Student: The target is a transglutaminase-like domain-containing protein from Geobacteraceae.

Target sequence: MKYVHISLMKARSDPFQELLFRLAHRFRCAILRSNPRTGRLITLRDFPVGACGDASLLLAKYLQVNGCGRPLYIVGKRNGLIHAWLQLGDLTIDITADQFDDQDAGVIVSAESAWHLSFNGKIYSVADFCLYDQLSAFELTKAYKVITRSL

Starting minibinder sequence: MLTYEEKKEKLKEVLEEYEKEYKNPGYGIYGGFLRGHNPFPFEAIKFKGKEFNNYKDLLKELEITYEEKYEIFKELAEENPEKFKKLSSV

The predicted pose of the binder on its target:
């Protein structure tokens, strides 16, 4: 089974998985269109580098607003390198994996990902930044509004 | 009572301790420390021979507010832009 290829094999693609890919891709493009150096989260300044946590939390809100449910926030570690992404049911969702030199895909939505398995990910929480401290929730809400302004 | 700069130096020491175990330049600043969760979901926070269950307890020990931590980490991120290079695998 070629989990990286599932989204590329449209004849066998699940409509929900295709929707998730479109939404994730749209959201990543919106982050890239936002000026990374002005007026938004420092964590997105050098997107995708250093952005895995906040980008995942922001994407989770976008997916929830679009009726996709509440993803889980996954954190993993591989050889001292920490990475974070989303899990929604059996689907791995990641919009910052290309910060690593062994992954070129900017958007991943996959039922099977050996690359993600290499991080031995653990569920950290439901991906909901409203559960964080008031300053984090406020800053992420502000960033979300900026990112989604044209969506 | 510590000054803002003394608190900033303490948080730099916290980051330096975690950078001994984690290779992500800036993850501690941008991810776990900024959002107040553990850098890794199943590890206790270790600092100067003590273990803490979460960043709230560490900050209380250091007498640093969440607001101060937030601003200090943002300043440290601005001061260390070279730490944000594409990450090597393996």
């Amino acid at each position: 089974m070629k989990y990286v290829h599932i989204s590329l094999m449209k004849a066998r693609s699940d409509p929900f998985q295709e929707l998730l890919f479109r939404l994730a891709h749209r959201f990543r493009c919106a982050i890239l269109r936002s000026n990374p150096r002005t007026g938004r989260l420092i964590t997105l300044r050098d997107f995708p580098v250093g952005a895995c946590g906040d980008a995942s939390l922001l994407l989770a809100k976008y997916l929830q607003v679009n009726g996709c449910g509440r993803p889980l926030y996954i954190v993993g570690k591989r050889n001292g390198l920490i990475h974070a992404w989303l899990q929604l049911g059996d689907l791995t969702i990641d919009i910052t994996a290309d910060q690593f030199d062994d992954q070129d895909a900017g958007v991943i939505v996959s039922a099977e990902s050996a690359w993600h398995l290499s991080f031995n990910g653990k569920i950290y929480s439901v991906a909901d930044f409203c559960l964080y401290d008031q300053l984090s929730a406020f800053e992420l809400t502000k960033a979300y509004k900026v990112i989604t302004r044209s969506l | 009572m510590l000054t803002y700069e003394e608190k900033k130096e303490k948080l730099k020491e916290v980051l330096e301790e975690y950078e001994k175990e984690y290779k992500n330049p800036g993850y501690g600043i941008y991810g776990g420390f900024l959002r107040g969760h553990n850098p890794f979901p199943f590890e206790a926070i270790k600092f100067k021979g003590k273990e803490f269950n979460n960043y709230k307890d560490l900050l209380k020990e250091l007498e640093i507010t969440y607001e101060e931590k937030y601003e200090i980490f943002k300043e440290l991120a601005e001061e260390n832009p070279e730490k944000f290079k594409k990450l090597s695998s393996v």

Every structure here, and every gain, loss or lack of change, is a computed estimate rather than a measurement.

In the binder, Lys23 hydrogen-bonds to the target's Asn79 and Gly80, while Arg35 forms a salt bridge with the target's Asp54. With Lys23Leu + Arg35Gln, would predicted binding get stronger?

Tutor: No, it would weaken sharply, and no reliable bound arrangement emerges. Gln has no charge to offer the target's Asp54, which may matter, but either mutation could be responsible. The starting design remains our template, the best design so far.

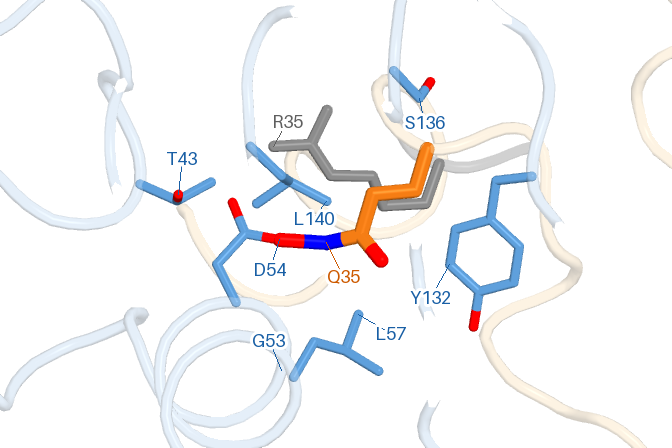
Arg35Gln near the target's Asp54, Tyr132 and Ser136, with the old side chain gray, the new one orange and target residues blue. These views use one predicted model apiece and draw its polar contacts as dashes; a bond that most other predictions lack is treated as absent in the text.

Student: Tyr22 and Asn24 lie against the target's Ile82, and Leu87 makes backbone hydrogen bonds to its Gln99 and Asp101. With Tyr22His + Asn24His + Leu87Met, is binding tightened or loosened?

Tutor: Loosened, by the look of the prediction. All three give up those contacts, and the binder's Lys23 loses its hydrogen bonds too. The loop carrying it seems to come unseated, though no single mutation can be blamed.

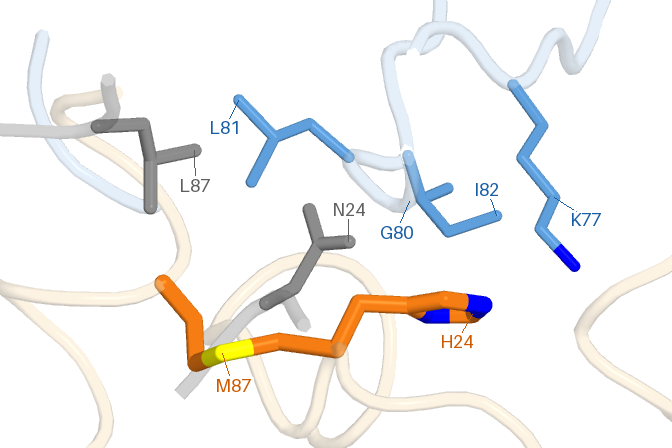
Asn24His and Leu87Met near the target's Gly80, Leu81 and Ile82, with the old binder laid onto the new pose.

Student: His37 rests on the target's Tyr124 and Tyr132, and Tyr66 on its Asp133. Would ordering His37Leu + Tyr66Lys give me a better binder?

Tutor: No, an equivalent one is predicted, so the template stays. Both replacements keep the same partners, suggesting that neither contact requires a ring.

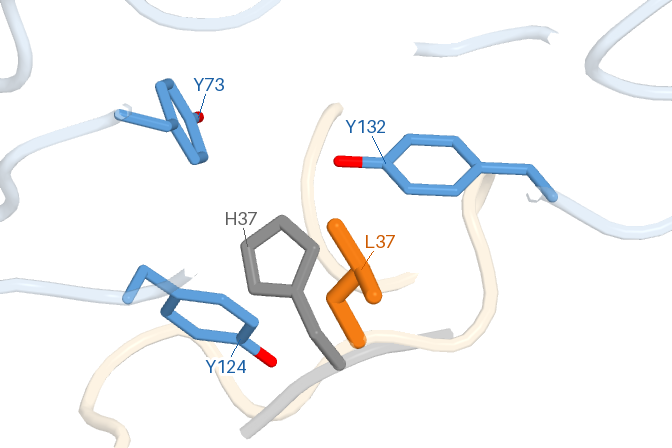
His37Leu beside the target's Tyr73, Tyr124 and Tyr132.

Student: Lys86, in the binder's last helix, leans on the target's Gln99. Should I expect Lys86Trp to leave binding intact, or change it?

Tutor: Expect a large change for the worse, with no trustworthy pose. A rigid indole may not fit where flexible Lys did, though one lost contact hardly explains so large an effect.

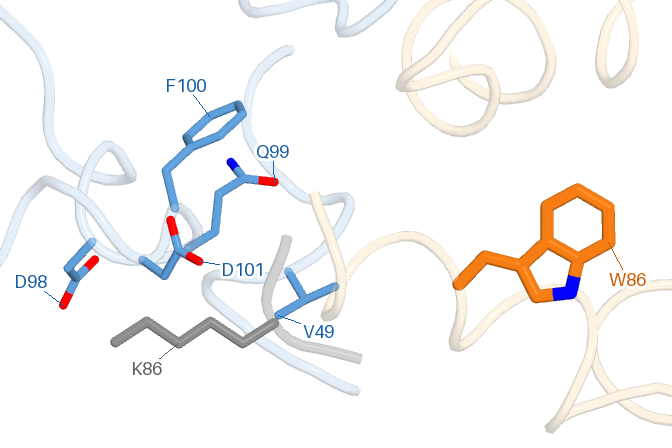
Lys86Trp laid onto the earlier design's pose, near the target's Asp98, Gln99 and Phe100.

Student: Asn24 hydrogen-bonds to the backbone of the target's Ile82. Tyr70, in a helix, covers the target's Leu135 and hydrogen-bonds to its Glu139. Would Asn24Gln + Tyr70Glu strengthen binding?

Tutor: No, it is predicted to weaken. Gln24 preserves the old contacts, but Glu70 makes no lasting ones. That points toward position 70, where an acid would cover the target's Leu135 poorly and repel its Glu139.

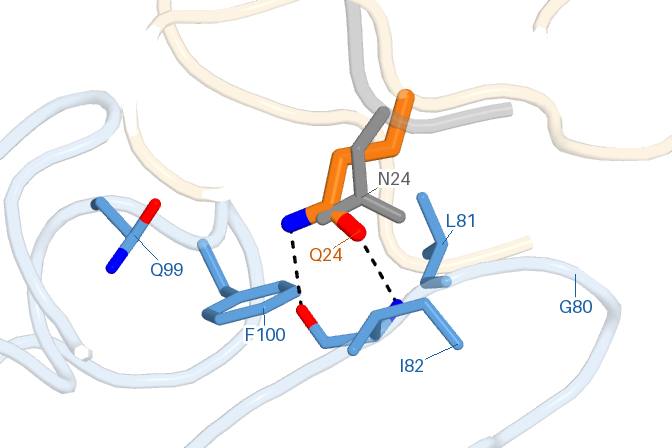
Asn24Gln beside the target's Gly80, Leu81 and Ile82.

Student: His37 lies against the target's two tyrosines, Ala77 grazes its Ile42 and Arg45, and Lys85 grazes its Val49. Does His37Leu + Ala77Met + Lys85Glu tighten or loosen binding?

Tutor: Seemingly neither, in the model, and the template is unchanged. Leu37 again keeps both tyrosines, Met77 settles onto the target's Ile42, and Glu85 stays marginal. An added hydrophobic contact need not bring a gain.

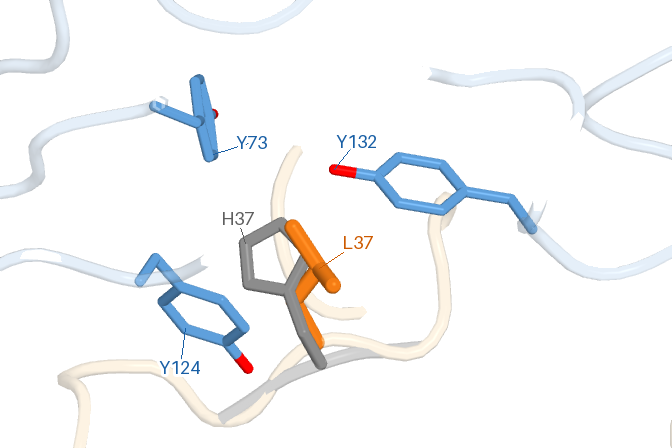
His37Leu with the target's Tyr73, Tyr124 and Tyr132.

Student: Phe42 sits against the target's Lys122, and Tyr70 against its Leu135 and Glu139. Would Phe42Tyr + Tyr70Phe be a better binder to order?

Tutor: No, a worse one, as predicted. Tyr42 keeps its partner, but Phe70, lacking the hydroxyl, loses the target's Glu139. The binder also shifts, and its Pro41 leaves the target's Val75. The hydroxyl may help position it, though this pair cannot prove that.

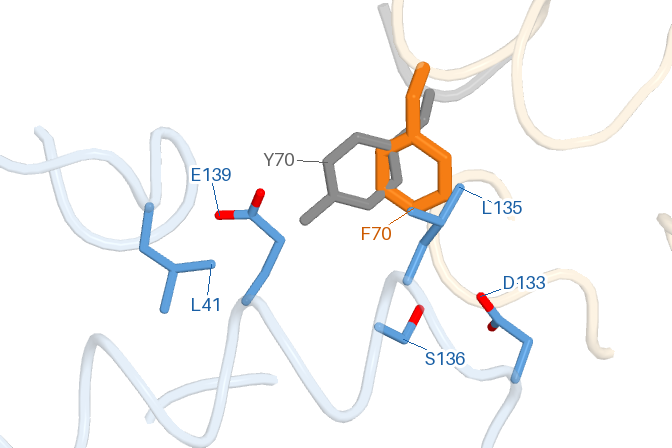
Tyr70Phe near the target's Leu135, Ser136 and Glu139.

Student: Pro41 nestles against the target's Val75 and Tyr124, Glu43 pairs with its Lys77, and Leu87 contacts its Gln99 and Phe100. Should I expect Pro41Gln + Glu43Met + Leu87Trp to change binding?

Tutor: Yes, greatly and for the worse: the prediction finds no convincing complex. Losing proline's rigidity, removing a salt bridge and adding bulk are all plausible causes.

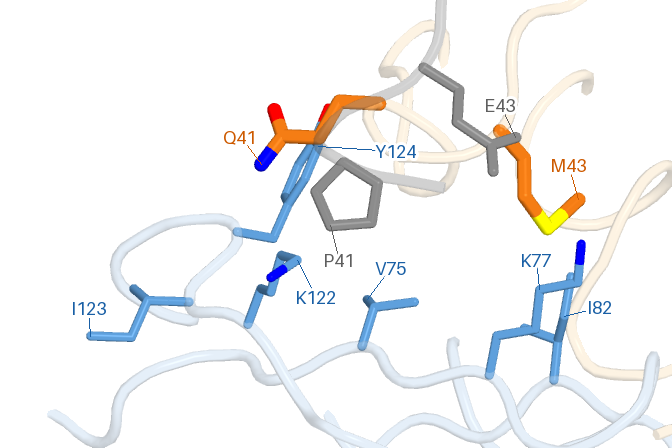
Pro41Gln and Glu43Met near the target's Val75, Lys77 and Tyr124.

Student: His37 contacts the target's Tyr124 and Tyr132, Phe40 its Val75, Gly76 and Lys77, and Phe84 its Asp46. If the binder carried His37Glu + Phe40Asp + Phe84Leu, would binding get stronger?

Tutor: Yes, it is predicted to, and this candidate becomes the template. Glu37 adds a hydrogen bond to the target's Tyr132, Asp40 forms a salt bridge with its Lys77, and Leu84 stays on its Asp46. The binder's Arg35 also switches its hydrogen bond from the target's Ser136 to Tyr73. Carboxylates plausibly suit those hydroxyl and amine groups, but the credit belongs to the three mutations together.

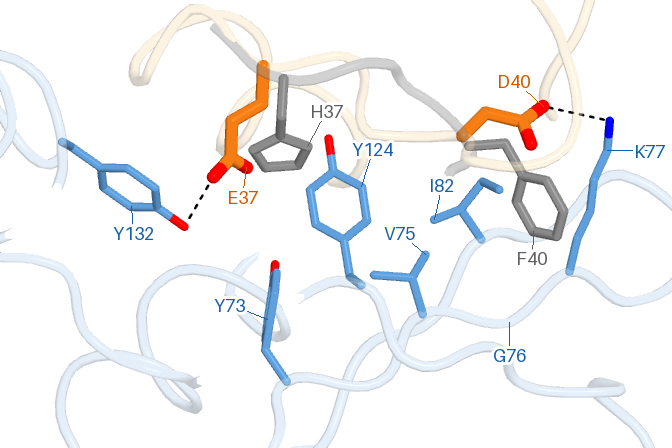
His37Glu and Phe40Asp among the target's Tyr73, Lys77, Tyr124 and Tyr132.

Student: Asn24 bonds to the backbone of the target's Ile82, Arg35 to its Asp54 and Tyr73, and Asn38, through its own backbone, to its Tyr124. Is binding tightened or loosened by Asn24Gln + Arg35Ser + Asn38Thr?

Tutor: Loosened, going by the prediction. Gln24 again keeps its contacts, while Thr38 merely rests on the target's Tyr124. Ser35 makes backbone bonds to the target's Asp133 and Ser136 but loses the salt bridge, and the binder's Glu37 loses its hydrogen bond. Arg35 may organize this whole patch.

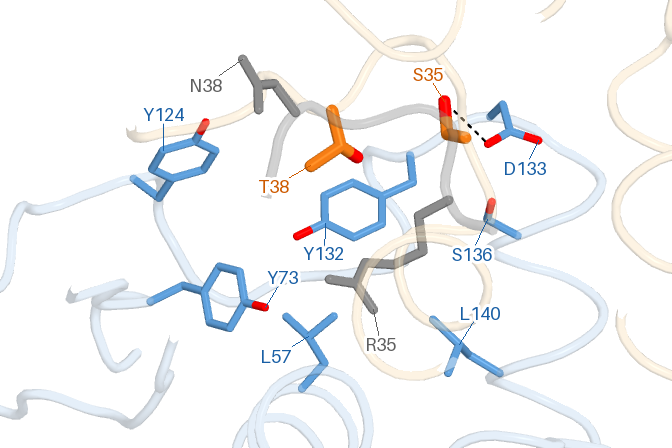
Arg35Ser and Asn38Thr near the target's Tyr73, Tyr124, Asp133 and Ser136.

Student: Gly32 and Tyr55 sit in binder helices, and neither steadily touches the target. Would ordering Gly32Ala + Tyr55Phe give me a better binder?

Tutor: Yes, a better one is predicted, and it is the new template. Neither new residue makes steady contact, but the binder's Leu34 gains a backbone hydrogen bond to the target's Ser136, and Arg35 reaches the target's Gly53. Ala favors helices more than Gly does, so it may steady that segment, although Phe55 could contribute too.

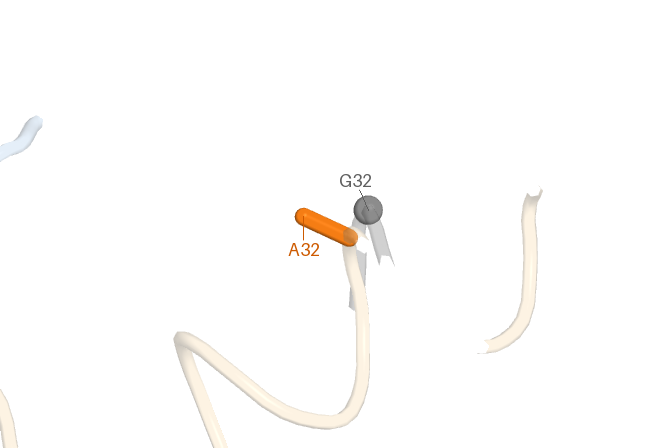
Gly32Ala, with no target residue close enough to be drawn.

Student: Leu34 makes that backbone bond to the target's Ser136. Should I expect Leu34Gly to leave binding intact?

Tutor: No, expect it to become much worse. Gly34 only brushes the target's Asp133 and Ser136, and a new salt bridge from the binder's Lys69 to that Asp133 does not compensate. Gly has the same backbone bonding groups, so the likely cause is a floppier helix or the missing side-chain support.

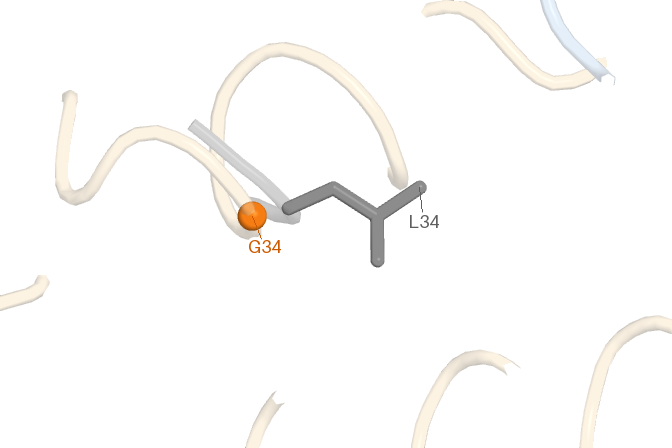
Leu34Gly, with no target residue near enough to show.

Student: Asn24 contacts the target's Leu81 and Ile82, and Leu87 its Leu81, Gln99, Phe100 and Asp101. Would Asn24Gly + Leu87Val make binding stronger?

Tutor: No, predicted binding stays about the same, and we keep the template. Both smaller residues lose their hydrogen bonds and only skim the target, and the binder's Glu43 loses its salt bridge. The contacts don't explain this tolerance, but those bonds appear dispensable here.

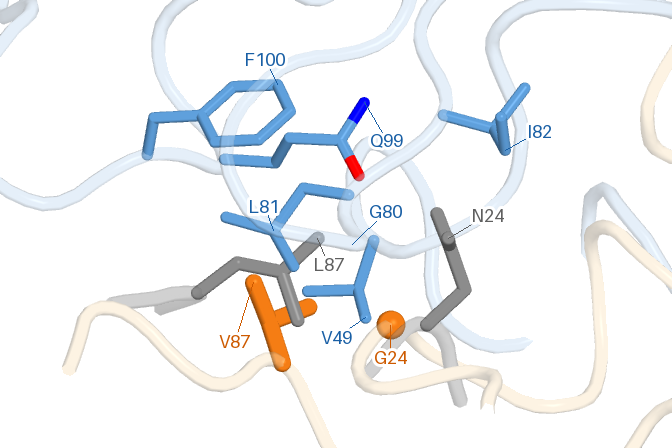
Leu87Val and Asn24Gly near the target's Gly80, Leu81 and Gln99.

Student: Tyr18 has no steady contact, Asn24 holds the target's Leu81 and Ile82, and Glu78 grazes its Ile42 and Arg45. Does Tyr18Phe + Asn24Gly + Glu78Lys tighten or loosen binding?

Tutor: It loosens it, in the model. Phe18 and Lys78 make no lasting contact, Gly24 hardly any, and the binder shifts, taking its Pro41 off the target's Tyr124. Since Gly24 was tolerated before, suspicion falls on the other two. Lys78 might be repelled by the target's Arg45.

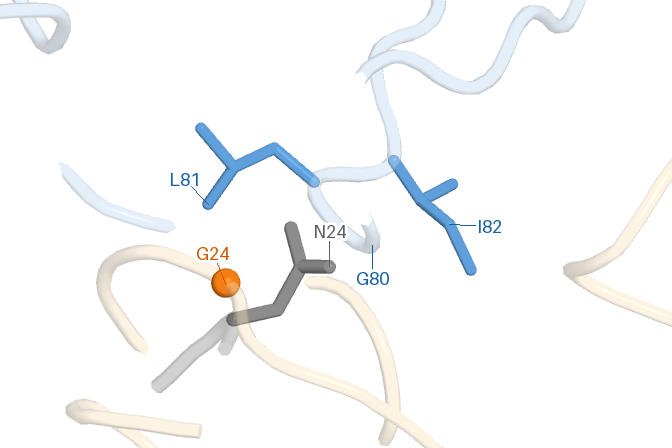
Asn24Gly near the target's Gly80, Leu81 and Ile82.

Student: Arg35 bonds to the target's Asp54 and Tyr73, and Leu84 rests on its Asp46 and Val49. Would Arg35Lys + Leu84Phe be a better order?

Tutor: No, it is predicted to bind worse. Lys35 keeps the salt bridge but loses the target's Tyr73 and Gly53, while Phe84 scarcely reaches the target's Asp46. Arginine's branched head can serve several partners, so charge alone may be insufficient, though Phe84 may share the blame.

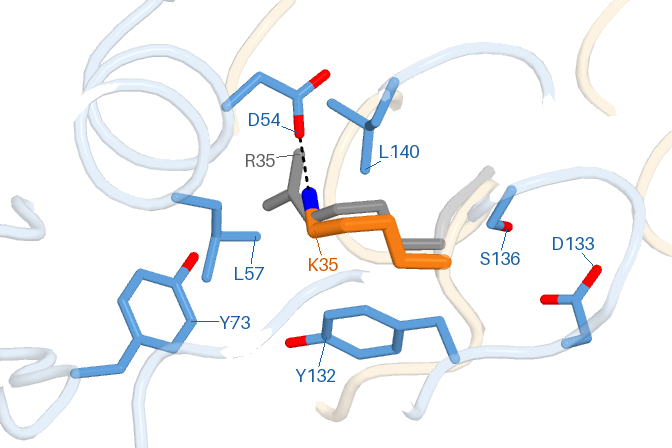
Arg35Lys among the target's Asp54, Leu57, Tyr73 and Tyr132.

Student: Tyr66 lies against the target's Asp133. Should I expect Tyr66Leu to leave binding intact, or change it?

Tutor: Expect a change for the better, making this the template. Leu66 touches both the target's Asp133 and Leu135, and the binder's Lys69 pairs with that Asp133. A compact, branched side chain probably fits better against the target's leucine. The gain comes despite lost hydrogen bonds at the binder's Lys23 and Asn38.

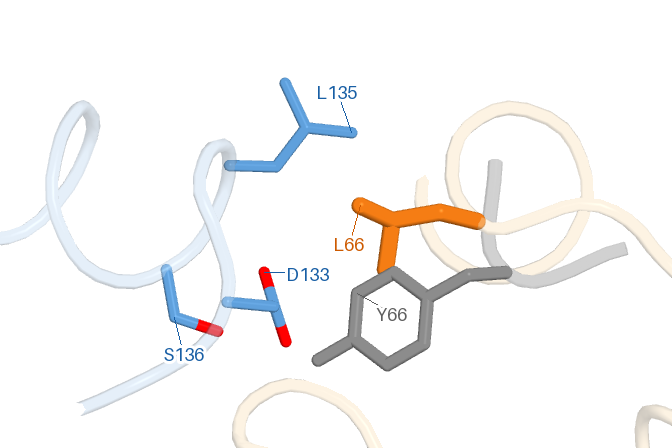
Tyr66Leu beside the target's Asp133, Leu135 and Ser136.

Student: Leu66 now contacts the target's Asp133 and Leu135. With Leu66Phe, would binding get stronger?

Tutor: No, it is predicted to weaken. Phe66 loses the target's Leu135, and the binder's Lys69 salt bridge disappears. Tyr, Lys and Phe each reached only the target's Asp133 in those comparisons, so shape seems to matter beyond hydrophobicity.

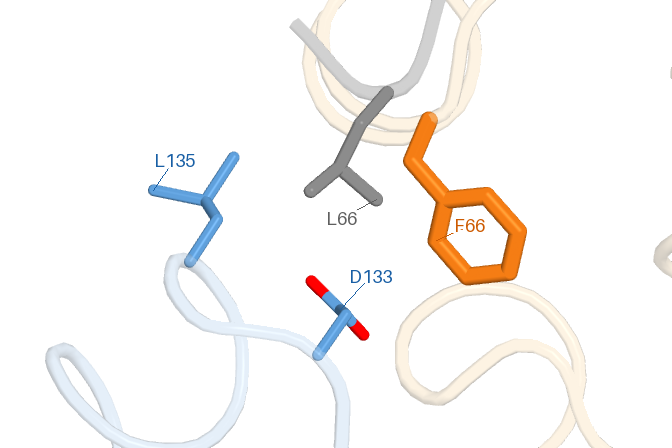
Leu66Phe beside the target's Asp133 and Leu135.

Student: Which design comes out best?

Tutor: The one carrying Gly32Ala + His37Glu + Phe40Asp + Tyr55Phe + Tyr66Leu + Phe84Leu. It is predicted to bind far better than the start, with a confidently modelled interface.

Its sequence: MLTYEEKKEKLKEVLEEYEKEYKNPGYGIYGAFLRGENPDPFEAIKFKGKEFNNFKDLLKELEITLEEKYEIFKELAEENPEKLKKLSSV

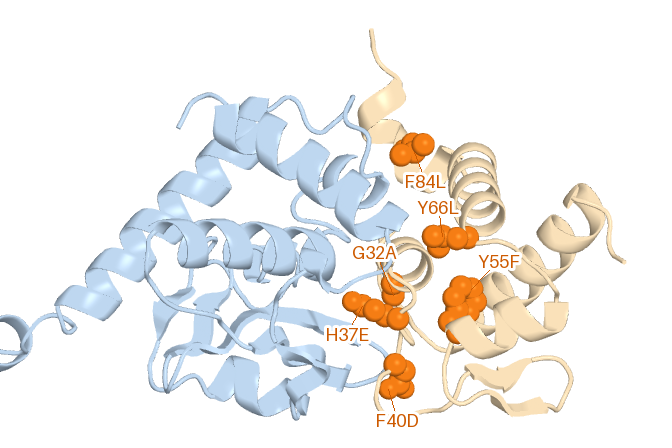
The final complex, with the target pale blue, the binder pale orange and side chains that differ from the start as orange spheres.

Student: What does this target want from a binder?

Tutor: The predictions favor Arg35 reaching the target's Asp54 and Tyr73, from a helix containing Ala32 and Leu34. In the following loop, they favor Glu37 for the target's tyrosine hydroxyls, Asp40 for its Lys77, and Pro41 and Phe42 against its strands. On the target's Asp133 to Glu139 stretch, they favor compact Leu66, positive Lys69 and Tyr70. The binder's loop at 22 to 24 covers the target's Gly80 to Ile82, though Asn24 seems replaceable.

They disfavor Gly34, Trp86 and rings at 66, each shown by a single mutation. Replacing Arg35, Pro41 or Tyr70 also looks unfavorable, but that evidence comes only from combined mutations.